# Mutating a minibinder against a Luteibacter response regulator

The target was a DNA-binding response regulator of the OmpR family from Luteibacter, possibly just one domain of it.

Target sequence: MSVSERILEGRSVLLLEDEEMLAMLLEDRLVDAGATVVHVFGKVRDALSFLGSNGVDLAIVDVNVAGEAGELVGEVLADKGIPFVFSSGYDESGMDERWRNWPALRKPYGSSELTVALRQLVEGRPPAPLT

Starting binder, 71 residues: SSRRRRRLRAEALRFLREALELAAERRAGRRRGRGNKEIMRLFKKAFELVKASGDPELYREFKRALSEVFR

Predicted structure:
């Protein structure tokens, strides 16, 4: 899967990730995939505040953001009909049961795994488990 | 100073080499999949030194290494 494939051309993305180096890596990959704008948040409160006044075309939502439940952001995204995937930690498994079949990228995920997830979100298909 | 930058660079590269070695061993099947926490820890240590160095070339080397592991 090539970064030259601009599957996110014209799209805005919300990225909820508190780990600075991962946020940097993911933002670079999203931009390389064609994203027009990437809104990066390291705190649940800031992402919720943003979504109160703004929209995005899709999102990647870390499950545990600085000790807060990223699922709160996922709930808002689902309510707004915004497609998204969860990003989960290396051995984390503490998500609320209502999300057990929701697609997730298990860290560390590579560029290929990310591209597959993004394509599914752009195409509007029900996400398939990615792990 | 250039001495401080060189020391920070050397130490950051040491952590990156360790992370890359662990990732290579994991990819070859010589380690359990549970080594990811240690690989990430090493990258975090390197990243702090890269930021402290202010060295744009070291930053690019860091990004290449990180991208290679998360390929």
């Amino acid at each position: 899967m090539s970064v030259s494939e601009r599957i996110l051309e014209g799209r805005s993305v919300l990225l909820l990730e508190d780990e600075e180096m991962l946020a940097m890596l993911l933002e670079d990959r999203l931009v390389d995939a064609g994203a027009t704008v990437v809104h990066v948040f390291g705190k649940v409160r800031d992402a919720l505040s943003f979504l109160g006044s703004n929209g995005v075309d899709l999102a990647i939502v870390d499950v545990n953001v600085a000790g807060e439940a990223g699922e709160l952001v996922g709930e808002v995204l689902a309510d707004k009909g915004i497609p998204f995937v969860f990003s989960s930690g290396y051995d984390e498994s503490g998500m609320d049961e209502r999300w057990r079949n929701w697609p997730a990228l298990r860290k560390p995920y590579g560029s290929s795994e990310l591209t597959v997830a993004l394509r599914q979100l752009v195409e509007g298909r029900p996400p398939a488990p990615l792990t | 100073s250039s001495r401080r930058r060189r020391r920070l660079r050397a130490e950051a590269l040491r952590f990156l080499r360790e992370a890359l070695e662990l990732a290579a061993e994991r990819r070859a099947g010589r380690r359990r999949g549970r080594g990811n926490k240690e690989i990430m820890r090493l990258f975090k240590k390197a990243f702090e030194l890269v930021k402290a160095s202010g060295d744009p070339e070291l930053y690019r080397e860091f990004k290449r290494a990180l991208s290679e592991v998360f390929r």

The target's site comprised helical Glu20, Met21, Leu22, Met24, Leu25, Asp28, Arg29 and Ser111, and loop residues Glu19, Tyr90, Asp91, Pro108, Tyr109 and Gly110. The binder faced it with its second and third helices. No binder was made or tested; all structures and binding effects are predictions.

Each trial mutated the best design so far, called the parent. Mutated residues are always the binder's, and the residues they touch are the target's.

## The rim and the hydrophobic patch

Trial 1 changed Arg5 to Gln, Asn36 to Asp and Lys44 to Arg. Arg5 had no steady contact, Asn36 lay against Tyr90 and Pro108, and Lys44 touched Met21 and formed a salt bridge with Glu19. Relative to the parent, the mutations were predicted to favor complex formation, and all were carried forward. Those contacts persisted, while binder Ser67 gained a hydrogen bond to Arg29 and binder Phe70 reached Leu22. Arginine may pair well with Glu19, but no mutation was isolated.

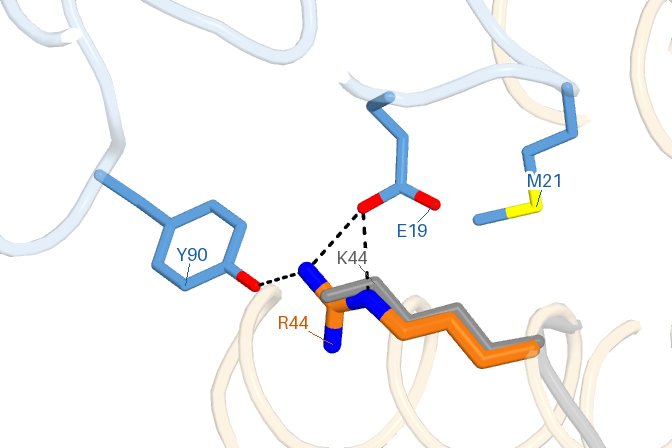
Lys44 to Arg near target Glu19, Met21 and Tyr90, with the old side chain gray, the new orange and target residues blue. Dashes in these pictures mark polar contacts in a single prediction; some don't hold up in repeat predictions, and the text doesn't count them.

Trial 2 changed Lys37 to His, Leu66 to Ile and Phe70 to Asp. Lys37 had touched Tyr90 and paired with Asp91, Leu66 had covered Met21 and Leu25, and Phe70 had met Leu22, Leu25 and Pro108, with backbone hydrogen bonds to Arg29 and Ser111. The variant was predicted to associate far less readily. No reliable placement emerged; a carboxylate among nonpolar side chains was one plausible cause.

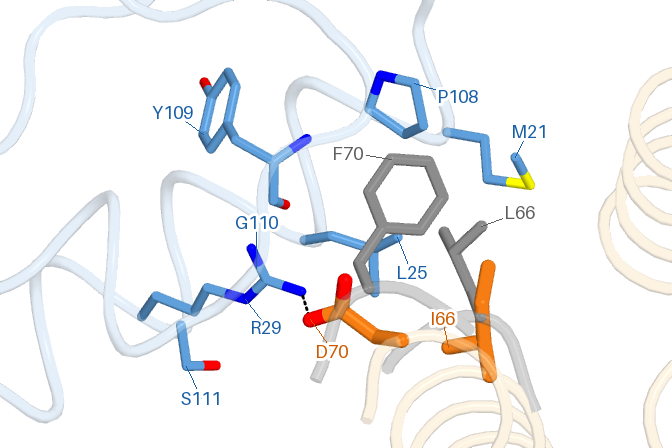
Phe70 to Asp and Leu66 to Ile near target Met21, Leu25 and Pro108.

Trial 3 changed Met40 to Val, Arg44 to Glu and Arg71 to Lys. Met40 had contacted Met21, Leu22 and Tyr90, Arg44 had paired with Glu19, and Arg71 had shared a backbone hydrogen bond with Ser111. Computation placed the variant far below the parent. Its position was uncertain, and Glu44 may have repelled Glu19.

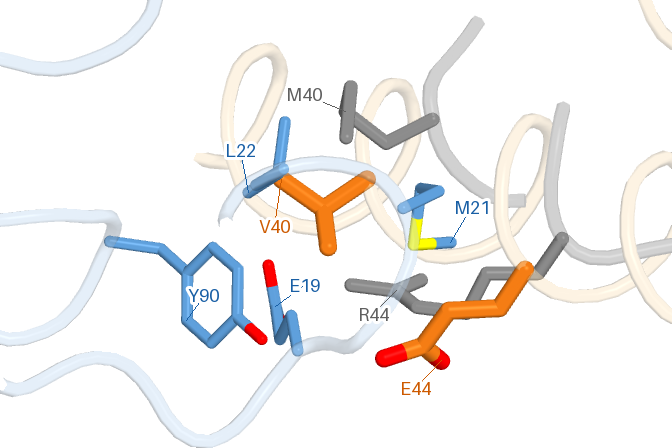
Met40 to Val and Arg44 to Glu near target Glu19, Met21, Leu22 and Tyr90.

Trial 4 changed Tyr59 to Gly, Leu66 to Glu and Phe70 to Tyr. Tyr59 had rested on Met24, and the other two had shared Leu25. The predicted verdict was greatly reduced binding, with no dependable complex. Glycine could have loosened the helix, while the other mutations brought polar groups to a greasy surface.

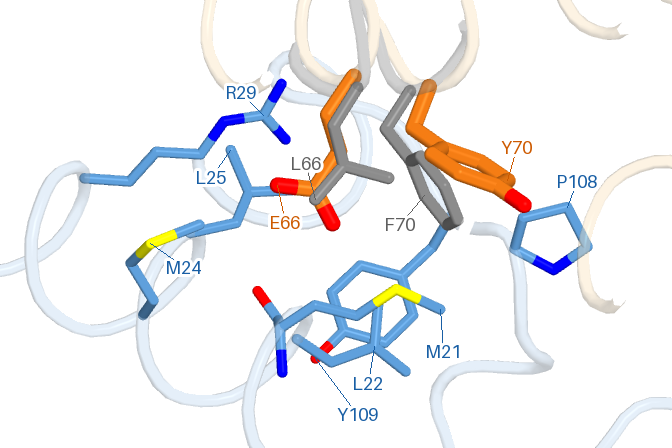
Phe70 to Tyr and Leu66 to Glu, laid onto the parent's pose near target Met21, Leu25 and Pro108.

Trial 5 changed Ser67, which hydrogen-bonded to Arg29, to Ala. Modelled affinity was roughly preserved, and the parent was retained. Ala67 only grazed Leu25 and Arg29, suggesting that the hydroxyl contributed little.

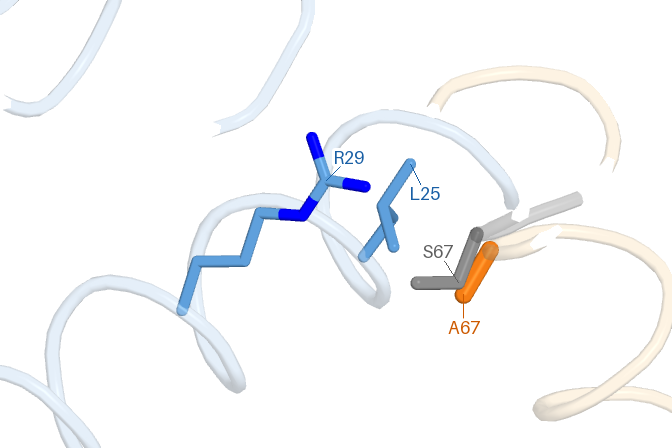
Ser67 to Ala near target Leu25 and Arg29.

Trial 6 changed Asp36 to Ser, Phe47 to Met and Leu66 to Phe. Asp36 had adjoined Tyr90 and Pro108, Phe47 had spanned Glu20, Met21 and Met24, and Leu66 had also met Met21. The set seemed, in the model, to strongly disfavor complex formation. No clear arrangement emerged, perhaps because two side chains around Met21 changed shape together.

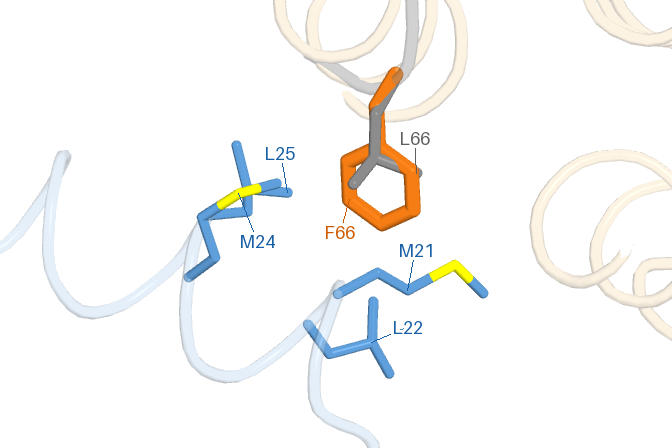
Leu66 to Phe, laid onto the parent's pose near target Met21, Leu22, Met24 and Leu25.

Trial 7 changed Lys37 to Arg, Phe47 to Ala and Phe70 to Leu. Their partners had included Asp91, Met21 and Leu25, respectively. Association was predicted to be much poorer, and the binder could not be placed reliably. The charge at 37 was conserved, so losing two aromatic rings seemed the likelier cause.

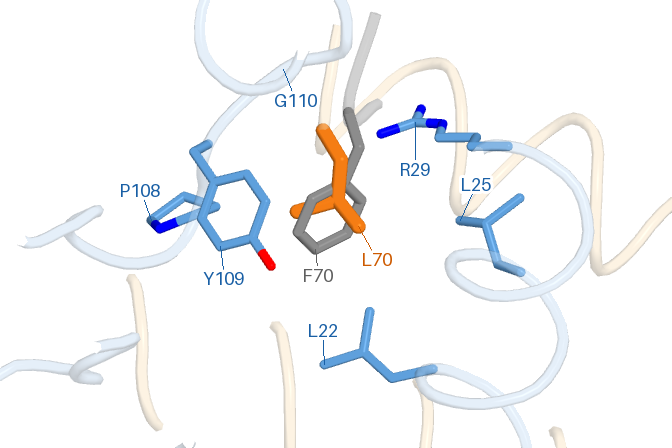
Phe70 to Leu near target Leu22, Leu25 and Pro108.

Trial 8 changed Arg44 to Gln, Tyr59 to Glu and Arg71 to Asn, at residues that had engaged Glu19, Met24 and Ser111, respectively. The prediction ranked this variant below the parent. All three replacements only brushed the target, and binder Ser67 lost its backbone hydrogen bond to Arg29. Losing the Glu19 salt bridge and adding negative charge near an acidic site may both have hurt.

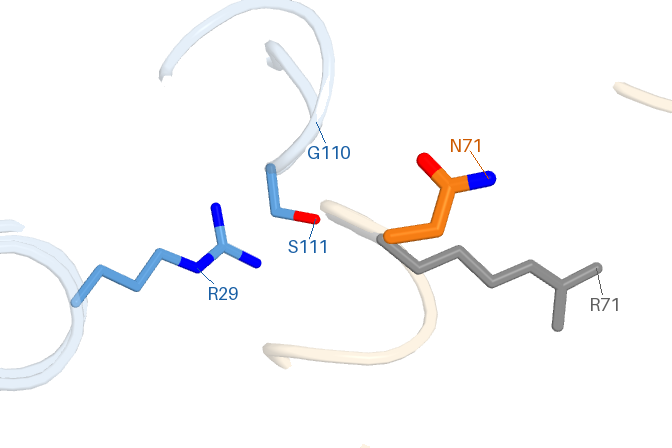
Arg71 to Asn near target Arg29, Gly110 and Ser111.

## The binder loop and the surroundings of target Met21

Trial 9 changed Gly35, a loop residue without steady target contact, to Asp. The computed verdict was essentially unchanged binding, so the parent stayed. Asp35 also made no lasting contact, and binder Met40 lost touch with Tyr90 at no apparent cost.

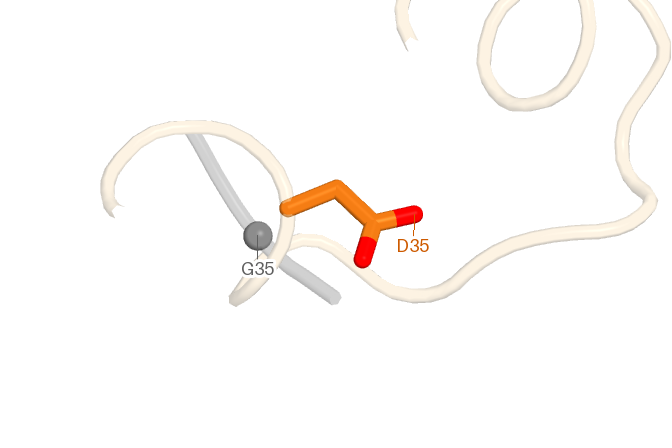
Gly35 to Asp, with the old binder laid onto the new pose and no target residue close enough to draw.

Trial 10 changed Phe62, which covered Met21 and Met24, to Val. With this single mutation, predicted affinity fell steeply and no trustworthy complex formed. Valine was probably too short to replace the ring between the methionines, and its branched shape suits helices less well.

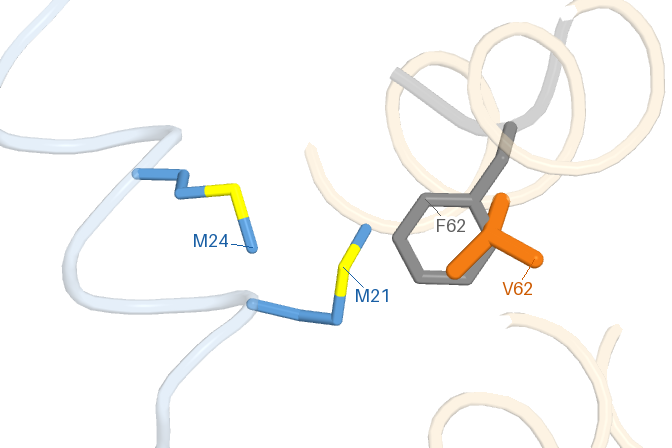
Phe62 to Val near target Met21 and Met24.

Trial 11 changed Lys37 to Arg, Lys63 to Phe and Phe70 to Asp. Lys37 had paired with Asp91, Lys63 had touched Met24 and paired with Asp28, and Phe70 had covered Leu25 and Pro108. Complex formation was predicted to be heavily disfavored. The placement was unresolved, but removing both a salt bridge and a hydrophobic contact could explain the loss.

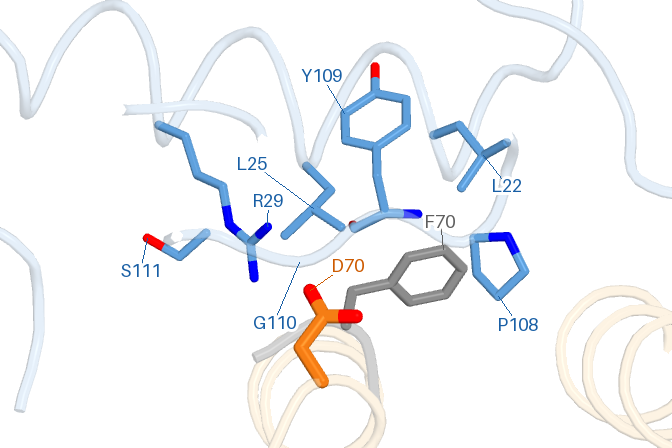
Phe70 to Asp, laid onto the parent's pose near target Leu22, Leu25, Arg29 and Pro108.

Trial 12 changed Phe62, the ring against Met21 and Met24, to Tyr. The modelled variant associated far less readily and had no reliable position. Only a hydroxyl had been added, which may have lacked room or a polar partner. Together with valine, this suggested a narrow requirement for size and nonpolarity.

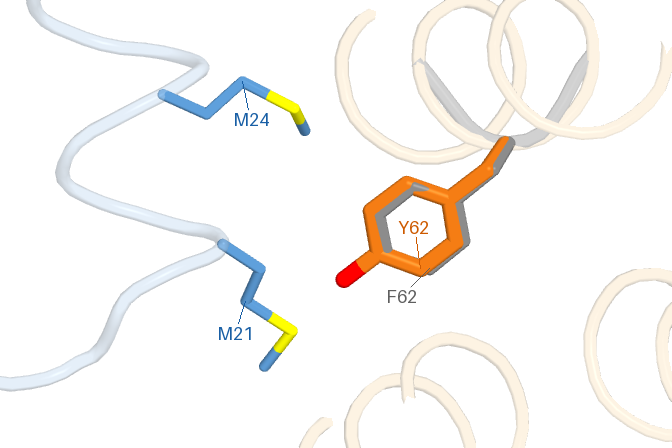
Phe62 to Tyr, laid onto the parent's pose near target Met21 and Met24.

Trial 13 changed Phe43, which leaned on Met21, to Met. Computation placed it above the parent, and it became the new parent. Met43 retained the same partner, so the contacts did not explain the gain; a flexible chain may have fitted better among the neighboring rings.

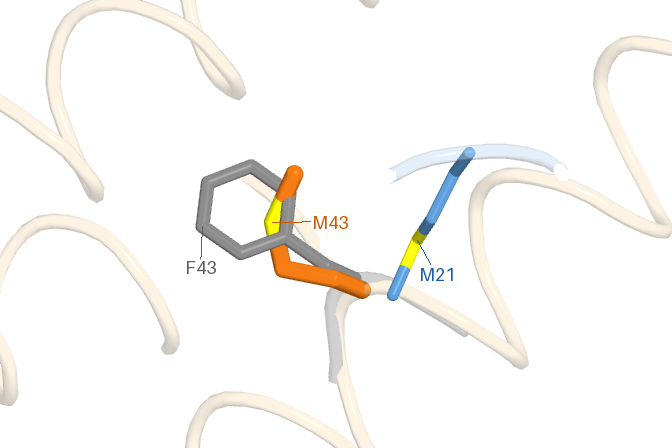
Phe43 to Met near target Met21.

## The helix ends and flanking contacts

Trial 14 changed Asp36 to His, Tyr59 to Phe and Leu66 to Pro. Asp36 had touched Tyr90 and Pro108, Tyr59 Met24, and Leu66 Met21 and Leu25. The predicted verdict was reduced binding. His36 kept only Pro108, Phe59 kept Met24, and Pro66 made no steady contact. Binder Met40 lost Met21, and binder Ser67 and Phe70 lost their backbone hydrogen bonds to Arg29, consistent with proline distorting the third helix.

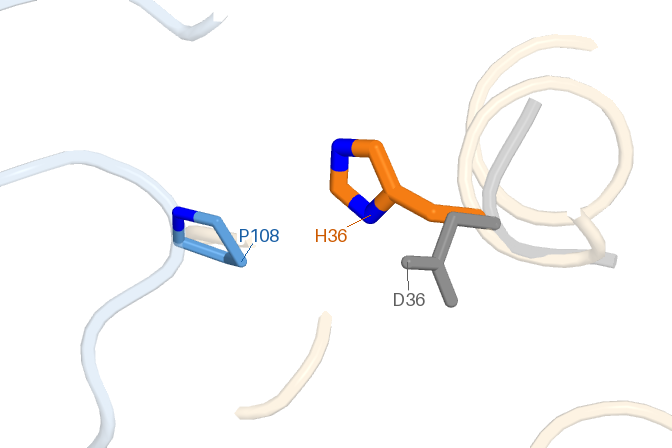
Asp36 to His near target Pro108, with the old binder laid onto the new pose.

Trial 15 changed Ile39 to Leu, Glu61 to Met and Arg71 to Gln. The first two had no steady contact, and Arg71 now only skimmed Arg29, Gly110 and Ser111. Predicted affinity climbed, and all three were carried forward. Their own contacts were unchanged, while binder Met40 gained Pro108 and binder Phe70 lost Leu22. The contacts gave no clear explanation; the helices may have been better supported.

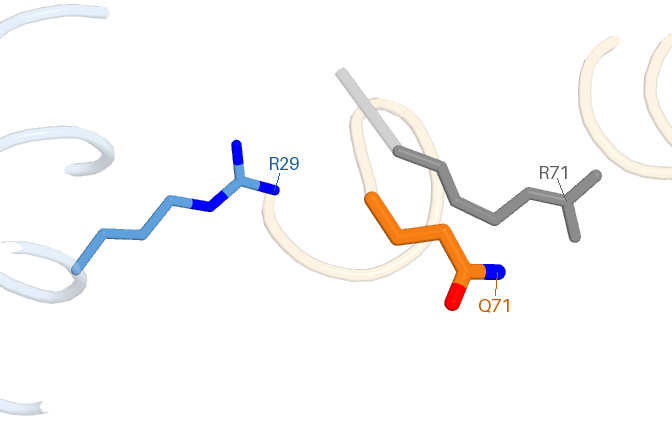
Arg71 to Gln near target Arg29.

Trial 16 changed Phe47 to Glu, Lys63 to Gln and Leu66 to Ala. Phe47 and Leu66 had flanked Met21, and Lys63 had paired with Asp28. The mutations were predicted to disfavor the complex strongly, leaving no credible placement. They probably stripped away nonpolar cover and a salt bridge while setting an acid near Glu20.

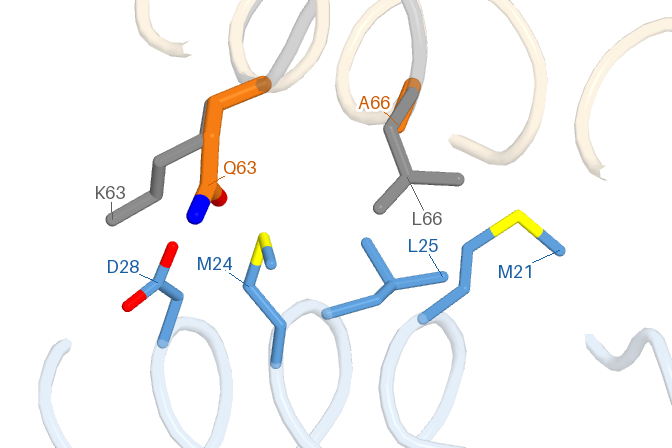
Lys63 to Gln and Leu66 to Ala, laid onto the parent's pose near target Met21, Met24, Leu25 and Asp28.

Trial 17 changed Tyr59 to Trp, Leu66 to Phe and Phe70 to Lys. Tyr59 had touched Met24, Leu66 Met21 and Leu25, and Phe70 Leu25, Pro108 and Arg29. Predicted association was much weaker. The binder shifted: Trp59 added Leu25 and a hydrogen bond to Asp28, but Phe66 kept only Leu25 and Lys70 only Pro108. Binder Asp36 and Lys37 both left Tyr90, so the new contacts apparently came at the expense of the wider fit.

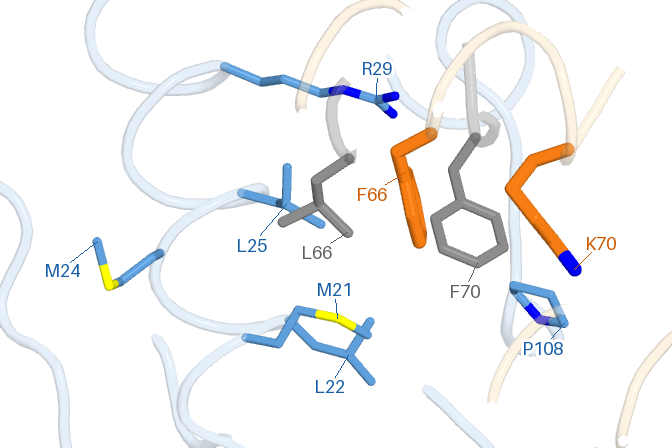
Phe70 to Lys and Leu66 to Phe near target Met21, Leu25, Arg29 and Pro108.

Trial 18 changed Lys37 to Tyr, Met43 to Ile and Ser67 to Asp. Lys37 had touched Tyr90 and paired with Asp91, Met43 had met Met21, and Ser67 had a backbone hydrogen bond to Arg29. The computed ranking fell far below the parent's. Asp67 added Leu25 and a salt bridge with Arg29, and Ile43 kept Met21, but Tyr37 held only Tyr90 and binder Arg44 stopped packing against Glu19. The new ion pair apparently could not offset losing the one with Asp91 and reshaping position 43.

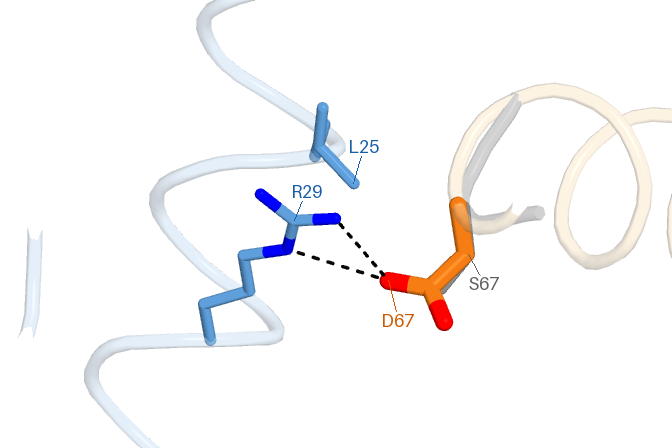
Ser67 to Asp near target Leu25 and Arg29.

Trial 19 changed Met40 to Leu, Arg41 to Ser and Tyr59 to Leu. Met40 had touched Met21, Leu22 and Pro108, Arg41 nothing steadily, and Tyr59 Met24. The predicted verdict was improved binding, and the set was kept. Leu40 retained only Pro108, Ser41 made no steady contact, and Leu59 merely grazed Met24. These sparser contacts did not explain the gain.

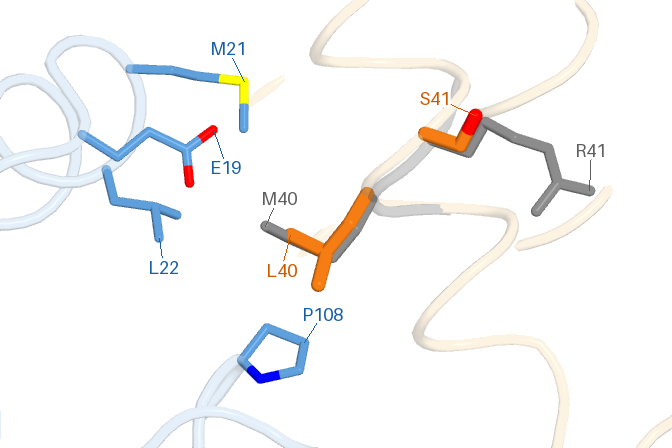
Met40 to Leu and Arg41 to Ser near target Glu19, Met21, Leu22 and Pro108.

## The whole interface

The best design came from trial 19 and also carried the mutations of trials 1, 13 and 15. It was predicted to bind far better than the start, with a confidently modelled interface.

Final sequence: SSRRQRRLRAEALRFLREALELAAERRAGRRRGRGDKELLSLMRKAFELVKASGDPELLRMFKRALSEVFQ

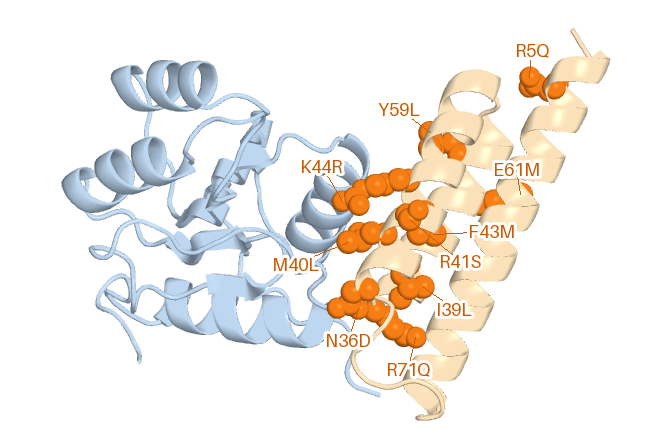
The final complex, with the target pale blue, the binder pale orange and side chains that differ from the start as orange spheres.

The predictions favored nonpolar cover over target Met21, Met24 and Leu25, supplied by binder Met43, Phe47, Phe62, Leu66 and Phe70. Single mutations supported phenylalanine at 62 and methionine at 43. Every variant altering 47, 66 or 70 fared worse, though always alongside other mutations. Binder Asp36, Leu40 and Phe70 lay against target Pro108.

Around this patch, the models favored positive binder residues facing target acids: Lys37 with Asp91, Arg44 with Glu19, Lys63 with Asp28, and the unvaried Lys51 with Glu20. Binder positions 35, 59, 67 and 71 tolerated some change. The predictions argued against charges in the hydrophobic patch, a smaller or more polar residue at 62, proline in the third helix, and giving up the rim's salt bridges for extra contacts elsewhere.